Q: What is the starting design, and how does it sit? The target is an MBL fold metallo-hydrolase from Actinomycetes.

Target: MGFGGGATILAIPGHTDGSIAVHLPEHGVLFTGDAVAQIDGKAVPGVFNTDREKLLASFRRLAALDVEIACFGHTDPFTHDAGKKLRAAA

Starting 68-residue minibinder: MERRVTDIAARVIREDGIPTLVVTFFGEDADGTEPSTYTQTQRFSSEAEARRLARLLRRIRREAFGRR

Computed backbone of the complex, before any changes:
Amino acid sequence: MGFGGGATILAIPGHTDGSIAVHLPEHGVLFTGDAVAQIDGKAVPGVFNTDREKLLASFRRLAALDVEIACFGHTDPFTHDAGKKLRAAA
Amino acid sequence: MERRVTDIAARVIREDGIPTLVVTFFGEDADGTEPSTYTQTQRFSSEAEARRLARLLRRIRREAFGRR
């Protein structure tokens, strides 16, 4: 089973049609950009979006990932149990 | 089509006084010849946490990409 270069670029339309996330599956790290934020320890879909249904679908796809750490850009990251927290908000 | 990430660089700066992790993902197009980059930033309340994640990313760079 190949692990491919250690990083995967995922399309996450909804904020913009060209929005991407980067996933480091072997280490459980995810960079969501502005598609996801955290408020008071809880993940929320980002507020700036061109298509809310696409954004919510993208958010659900990210929530299915097995990740420990999630980075959002403007708000503090989750540094543990990120996948569980994303799924709780999906 | 699909792009492959071939290297990751991570550094911590202060932007407007805020600890900020800057991550650059280096990649190539599906045909494997043209370099590309994608930069993400992550603001932190704690510089110590920013530096901790930067160290993890540099370790990933060594383990997954061979530092090139």

A: All structures and binding changes here are a model's predictions, not observations. The binder's three strands and helix cover a largely hydrophobic surface including target Ile9, Val22, Leu24 and Phe31. Binder Gln42, Arg43 and Ser45 hydrogen-bond to the target loop from Phe72 to Asp76. Below, swaps are always in the binder, and the residues they touch are the target's.

Q: Take Phe44 to Tyr, Leu53 to Ser and Ile60 to Tyr. Loop residue Phe44 rests on target Pro77; in the helix, Leu53 meets Ile69, and Ile60 meets Leu24 and His27. Is this likely to hurt binding?

A: Yes, the predicted loss is large. No reliable pose emerges. Serine may remove useful hydrophobic surface and tyrosine may crowd position 60, but the effects cannot be separated.

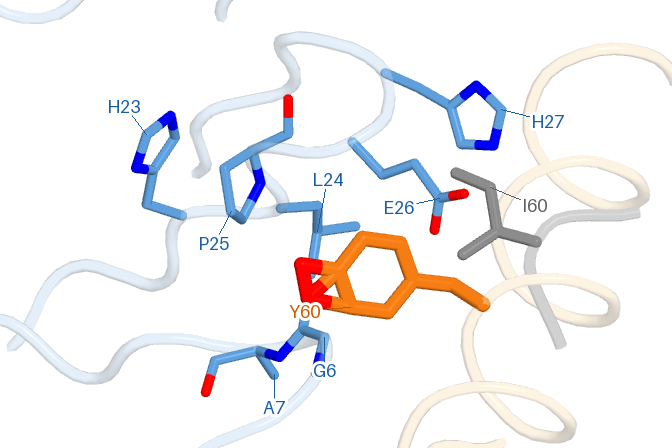
Ile60 to Tyr near target Leu24 and His27, with the old side chain gray, the new one orange and target residues blue. In every panel, a dashed line is a polar contact in that particular model; a bond that most other predictions lack is treated as absent in the text.

Q: Next come Arg3 to Leu, Ile8 to Leu and Gln42 to His. On the first strand, Arg3 grazes target Ile9 and Ile8 contacts Leu24. On the third, Gln42 hydrogen-bonds to the backbone of Phe72, Gly73 and Thr75. Is binding stronger?

A: No, predicted binding weakens. Leu3 still grazes Ile9, Leu8 loses Leu24, and of those hydrogen bonds His42 keeps only the one to Phe72. A rigid ring probably cannot match the reach of glutamine's amide.

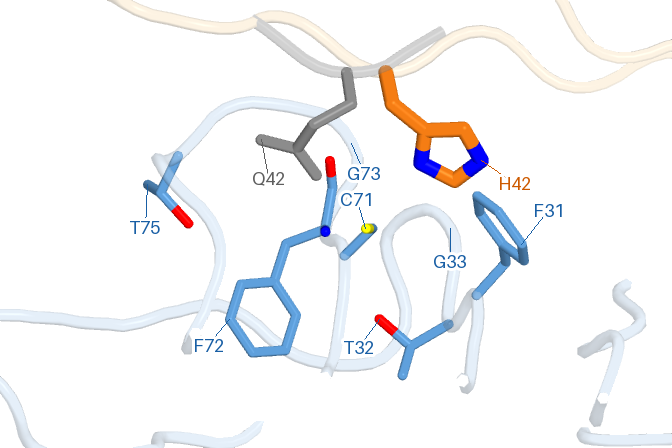
Gln42 to His beside target Phe31, Cys71 and Phe72.

Q: Val5 on the first strand lies against target Ala7 and Ile9, helical Phe65 against Gly6, and Gln42 in the loop. Are Val5 to Asn, Gln42 to Phe and Phe65 to Gln beneficial, detrimental or neutral?

A: Strongly detrimental in the model, with no dependable pose. Phenylalanine's side chain cannot replace glutamine's hydrogen bonds, and the other swaps make hydrophobic contacts polar. Any of them could contribute.

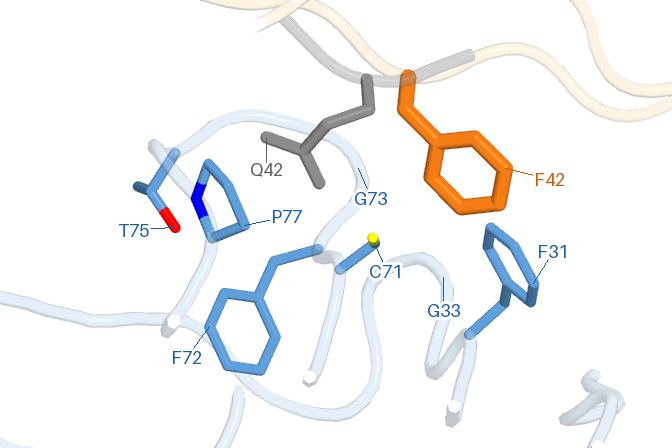
Gln42 to Phe near target Phe72, Gly73 and Thr75.

Q: Are Val12 to Ile and Arg43 to Tyr an upgrade? Val12, on the first strand, has no lasting target contact. Arg43, on the third, pairs its backbone with target Gly73 and leans on His74.

A: Yes, a predicted upgrade, and this becomes the current lead. Tyr43 keeps the same contacts, and Ile12 makes none. Binder Arg3 and Val5 gain backbone hydrogen bonds to target Ile9 and Ala7. That pairing may help, though neither swap obviously explains it.

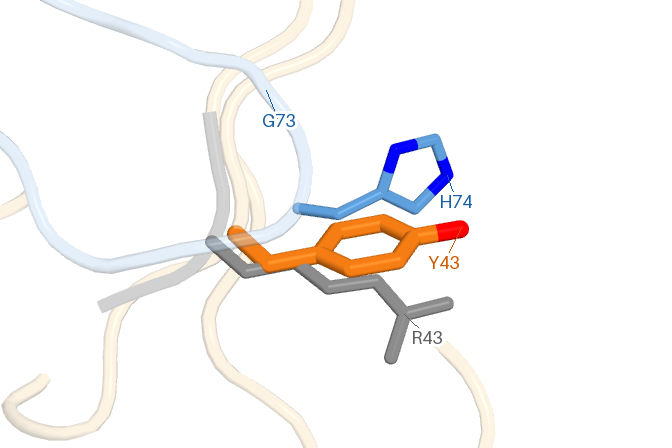
Arg43 to Tyr beside target Gly73 and His74.

Q: Tyr43 holds target Gly73 and His74, and Phe65 now rests on Phe3 and Gly4. Do Tyr43 to Arg and Phe65 to Lys strengthen or weaken the complex?

A: Neither, as modelled, so the lead stands. Arg43 keeps its partners, while Lys65 loses touch with the target. Binder Val5 and Ile8 pick up target Phe3, perhaps compensating.

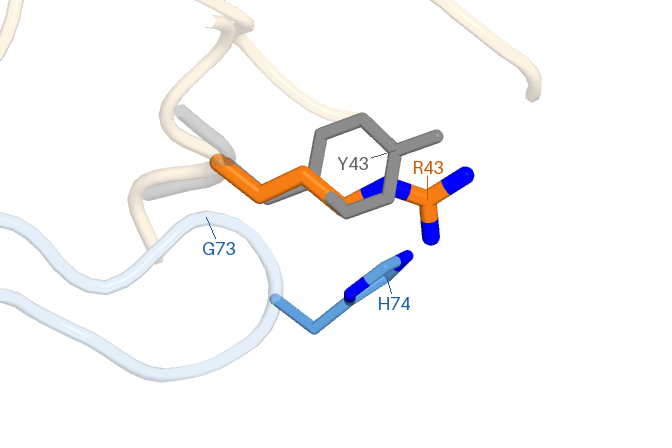
Tyr43 to Arg beside target Gly73 and His74.

Q: Val5 touches target Ala7, Thr8 and Ile9. In the helix, Glu49 brushes Thr79 and Ile60 contacts Leu24 and His27. Are Val5 to Asn, Glu49 to Leu and Ile60 to Thr likely to hurt?

A: Yes, severely, by prediction. The model finds no convincing pose. Polar side chains at 5 and 60 plausibly suit this greasy surface poorly, although neither is tested alone.

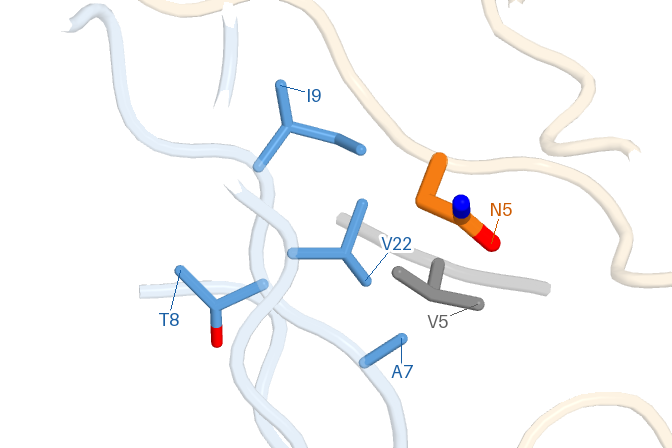
Val5 to Asn near target Ala7, Thr8 and Ile9.

Q: Phe44 sits on target Pro77, while Leu53 now only skims Ile69 and Cys71. Do Phe44 to Ala and Leu53 to Glu give stronger binding than the current lead?

A: No, computed binding is much weaker. Ala44 merely brushes Asp76, Glu53 moves against Pro77, and the first strand loses its backbone pairing. A charged carboxylate is probably a poor substitute for an aromatic ring against proline.

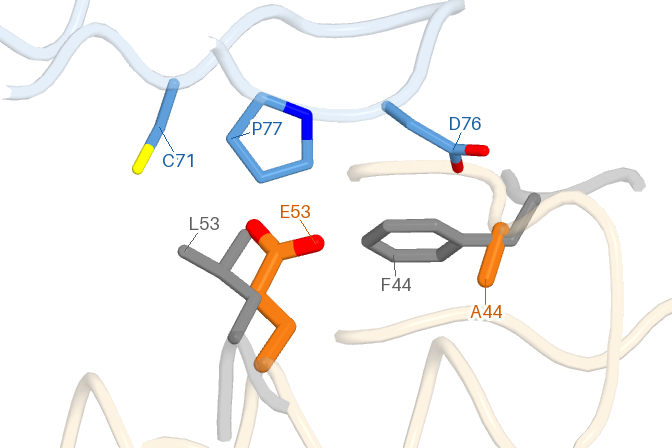
Leu53 to Glu and Phe44 to Ala near target Asp76 and Pro77, with the old binder laid onto the new pose.

Q: Which label fits Phe25 to Leu, Gln42 to Leu and Ile60 to Leu? Phe25, on the second strand, covers target Val22 and Phe31. Gln42 bonds to the loop, and Ile60 meets Leu24 and His27.

A: Detrimental, the model says. The pose shifts, and Leu25 trades Phe31 for Leu24. Leu42 loses the loop hydrogen bonds, and both it and Leu60 make only glancing contact. Hydrophobicity alone seems insufficient where shape and hydrogen bonding matter.

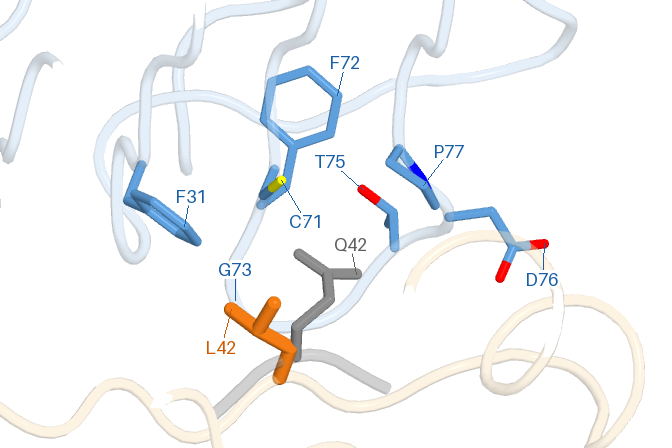
Gln42 to Leu near target Phe31, Cys71, Phe72 and Gly73.

Q: On the first strand, Arg3 pairs its backbone with target Ile9, and Glu15 has no regular partner. Are Arg3 to Trp and Glu15 to Ile an upgrade?

A: No, a predicted downgrade. Trp3 lies against Ile9 and Ile15 stays uninvolved, but the backbone bonds from positions 3 and 5 disappear. The bulky ring may disturb the strand's alignment.

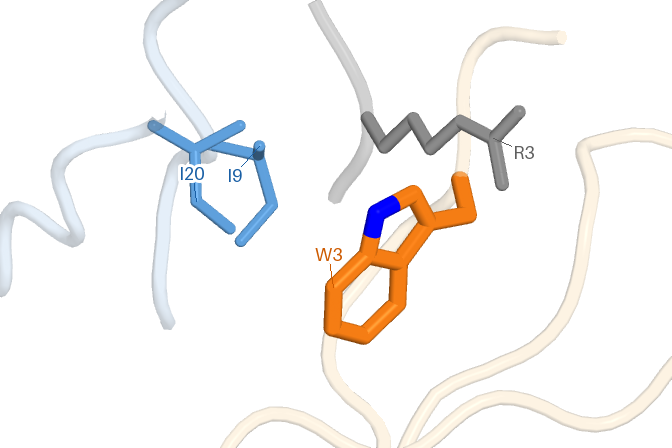
Arg3 to Trp near target Ile9 and Ile20.

Q: Near the binder's start, Glu2 contacts target Leu10. Thr41 on the third strand grazes Gly73, and helical Ala64 touches and backbone-bonds to Gly4. Do Glu2 to Ile, Thr41 to Asn and Ala64 to Leu strengthen or weaken the complex?

A: They strengthen it in the model, and all carry into the new lead. Leu64 reaches Gly6 and His27, Ile2 skims Ile9 and Ile20, and Asn41 still grazes Gly73. Binder Met1, Tyr38 and Gln40 gain contacts with target Ile20, Val22 and Phe31, respectively. This added packing may outweigh the first strand's lost backbone pairing, but no swap earns sole credit.

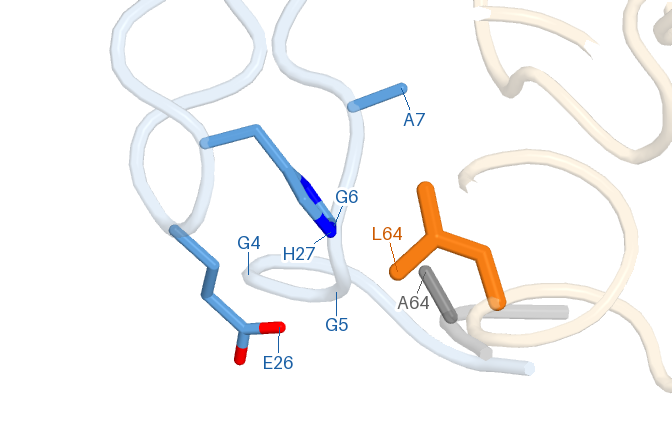
Ala64 to Leu near target Gly4, Gly6 and His27.

Q: With Phe44 on target Pro77 and Leu64 on Gly6 and His27, are Phe44 to Tyr and Leu64 to Ile likely to hurt?

A: Yes, they are expected to. Both keep their partners, and Tyr44 adds Asp76, but binder Gln42 loses its bond to target Gly73. The added hydroxyl may nudge the loop, or isoleucine's branching may suit the helix less well.

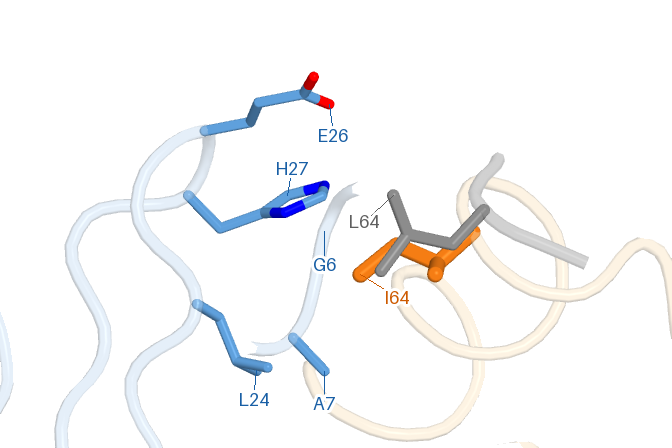
Leu64 to Ile near target Gly6 and His27.

Q: Arg4 on the first strand and terminal Arg68 have no lasting contacts, while Tyr43 holds target Gly73 and His74. Do Arg4 to Thr, Tyr43 to Arg and Arg68 to Gln give stronger binding?

A: Yes, stronger binding is predicted, and this becomes the current lead. Thr4 just brushes Ile9, Arg43 keeps the same partners, and Gln68 stays free. The contacts do not explain the gain. Improvements have accompanied both directions of the swap at 43, suggesting either residue serves.

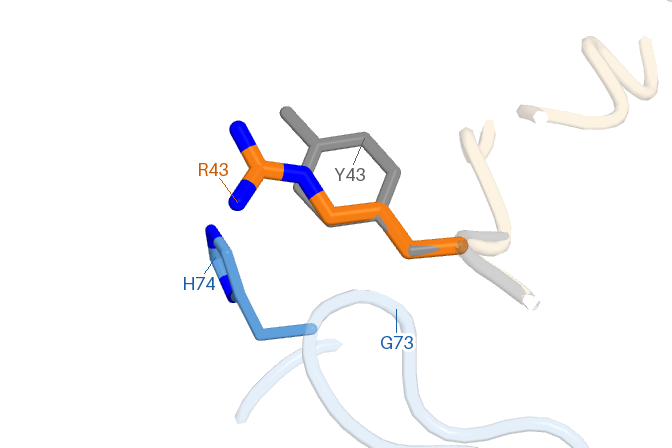
Tyr43 to Arg against target Gly73 and His74.

Q: On the first strand, Arg3 now only grazes target Ile9, and Ala10 has no steady partner. How would you label Arg3 to Trp with Ala10 to Val?

A: Detrimental, by prediction. Trp3 settles on Ile9 and Val10 adds nothing, while binder Met1 and Ile8 lose target Ile20 and Leu24. The new contact may come at its neighbours' expense.

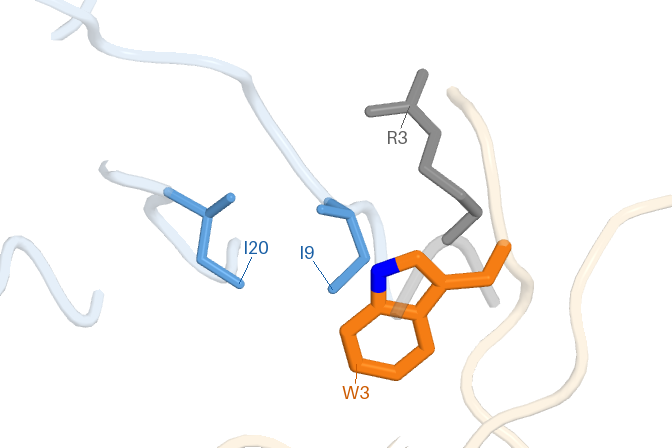
Arg3 to Trp beside target Ile9 and Ile20.

Q: Are Thr6 to Val and Leu64 to His an upgrade? Thr6, on the first strand, makes no consistent contact, and Leu64 rests on target Gly6 and His27.

A: No, a modelled downgrade. Val6 stays unengaged. His64 keeps Gly6 and hydrogen-bonds to Glu26, but gives up His27. That polar bond may not repay the lost packing, though Val6 could also be responsible.

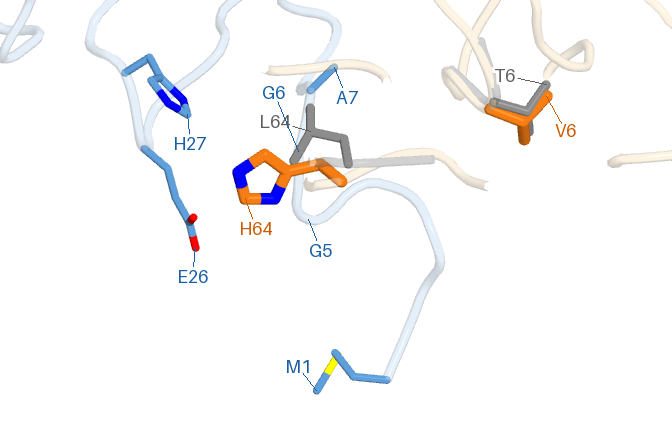
Leu64 to His and Thr6 to Val, with target Gly6, Glu26 and His27.

Q: With Arg3 skimming target Ile9 and Thr6 free, do Arg3 to Trp and Thr6 to Val together strengthen or weaken the complex?

A: They are predicted to weaken it. Trp3 and binder Met1 both gain packing on Ile9, and Val6 touches nothing consistently. These contacts leave the decline unexplained.

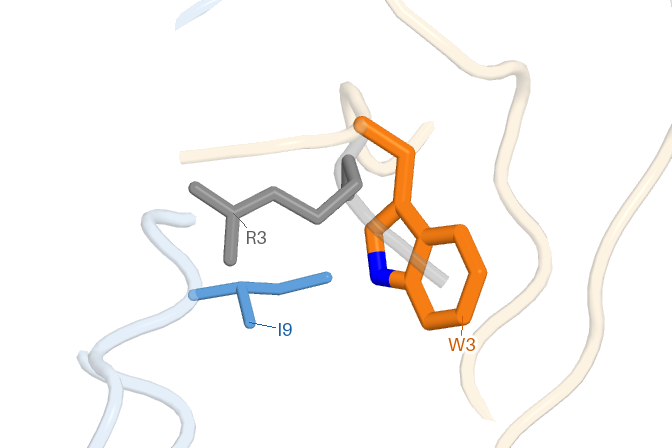
Arg3 to Trp beside target Ile9.

Q: Ile8 contacts target Leu24, and Glu49 brushes Thr79. Gln40, on the third strand, lies on Phe31 and hydrogen-bonds to the backbone of Gly33 and Cys71. Are Ile8 to Val, Gln40 to Thr and Glu49 to Thr likely to hurt?

A: No, predicted binding stays about the same, and the lead is kept. Val8 loses Leu24, Thr40 loses the hydrogen bonds and only skims Phe31, and Thr49 still brushes Thr79. The lost contacts seem dispensable, unless something offsets them.

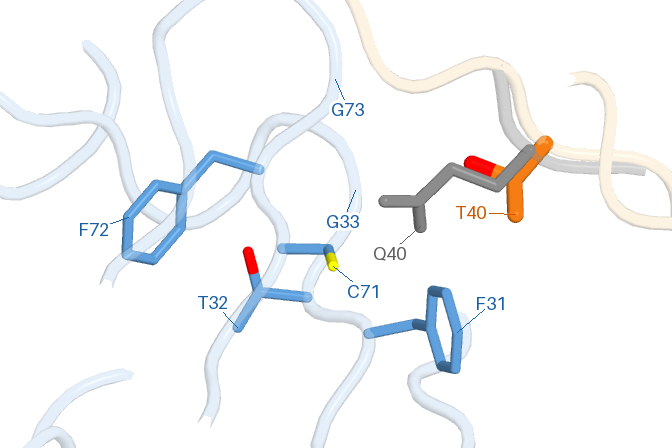
Gln40 to Thr near target Phe31, Gly33 and Cys71.

Q: Arg3 grazes target Ile9, and Glu28 on the second strand has no steady contact. Do Arg3 to Trp and Glu28 to Arg give stronger binding?

A: No, computed binding weakens. Trp3 again lies on Ile9, Arg28 stays unengaged, and binder Met1 loses target Ile20. Every design containing Trp3 fares worse, which makes it the likely cause, although it never appears alone.

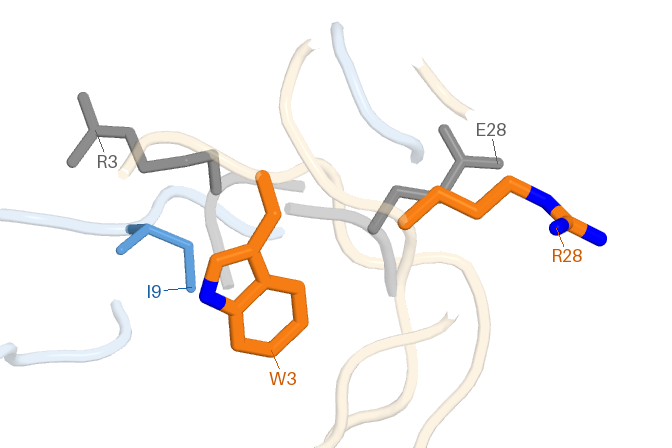
Arg3 to Trp and Glu28 to Arg, with target Ile9.

Q: Which design is best overall?

A: The lead that gains Thr4 and Gln68 and restores Arg43. It also carries Ile2, Ile12, Asn41 and Leu64. Its modelled interface is confident, and its predicted binding is far better than the start's.

Final design: MIRTVTDIAARIIREDGIPTLVVTFFGEDADGTEPSTYTQNQRFSSEAEARRLARLLRRIRRELFGRQ

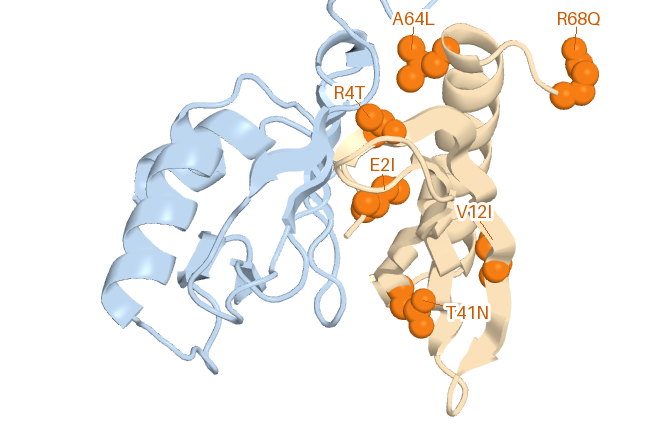
The final complex, with the target pale blue, the binder pale orange and side chains that differ from the start as orange spheres.

Q: What does this target want from a binder?

A: The predictions favor a polar grip on the target loop, surrounded by well-fitted hydrophobic packing. Binder Gln42 supplies an amide for the backbone of target Phe72, Gly73 and Thr75. Position 43, as arginine or tyrosine, pairs with Gly73, Phe44 covers Pro77, and Ser45 bonds to Asp76.

Across the hydrophobic surface, they favor binder Val5 on target Ala7 and Ile9; Val23, Phe25 and Leu57 around Phe31; Tyr38 on Ile20 and Val22; and Ile60 and Leu64 beside His27. Positions 8, 40, 49 and 65 look more forgiving.

They argue against replacing Gln42 or Phe44, putting polar residues at 5, 53 or 60, and placing tryptophan at 3. Because the swaps come in groups, each of these preferences remains an inference.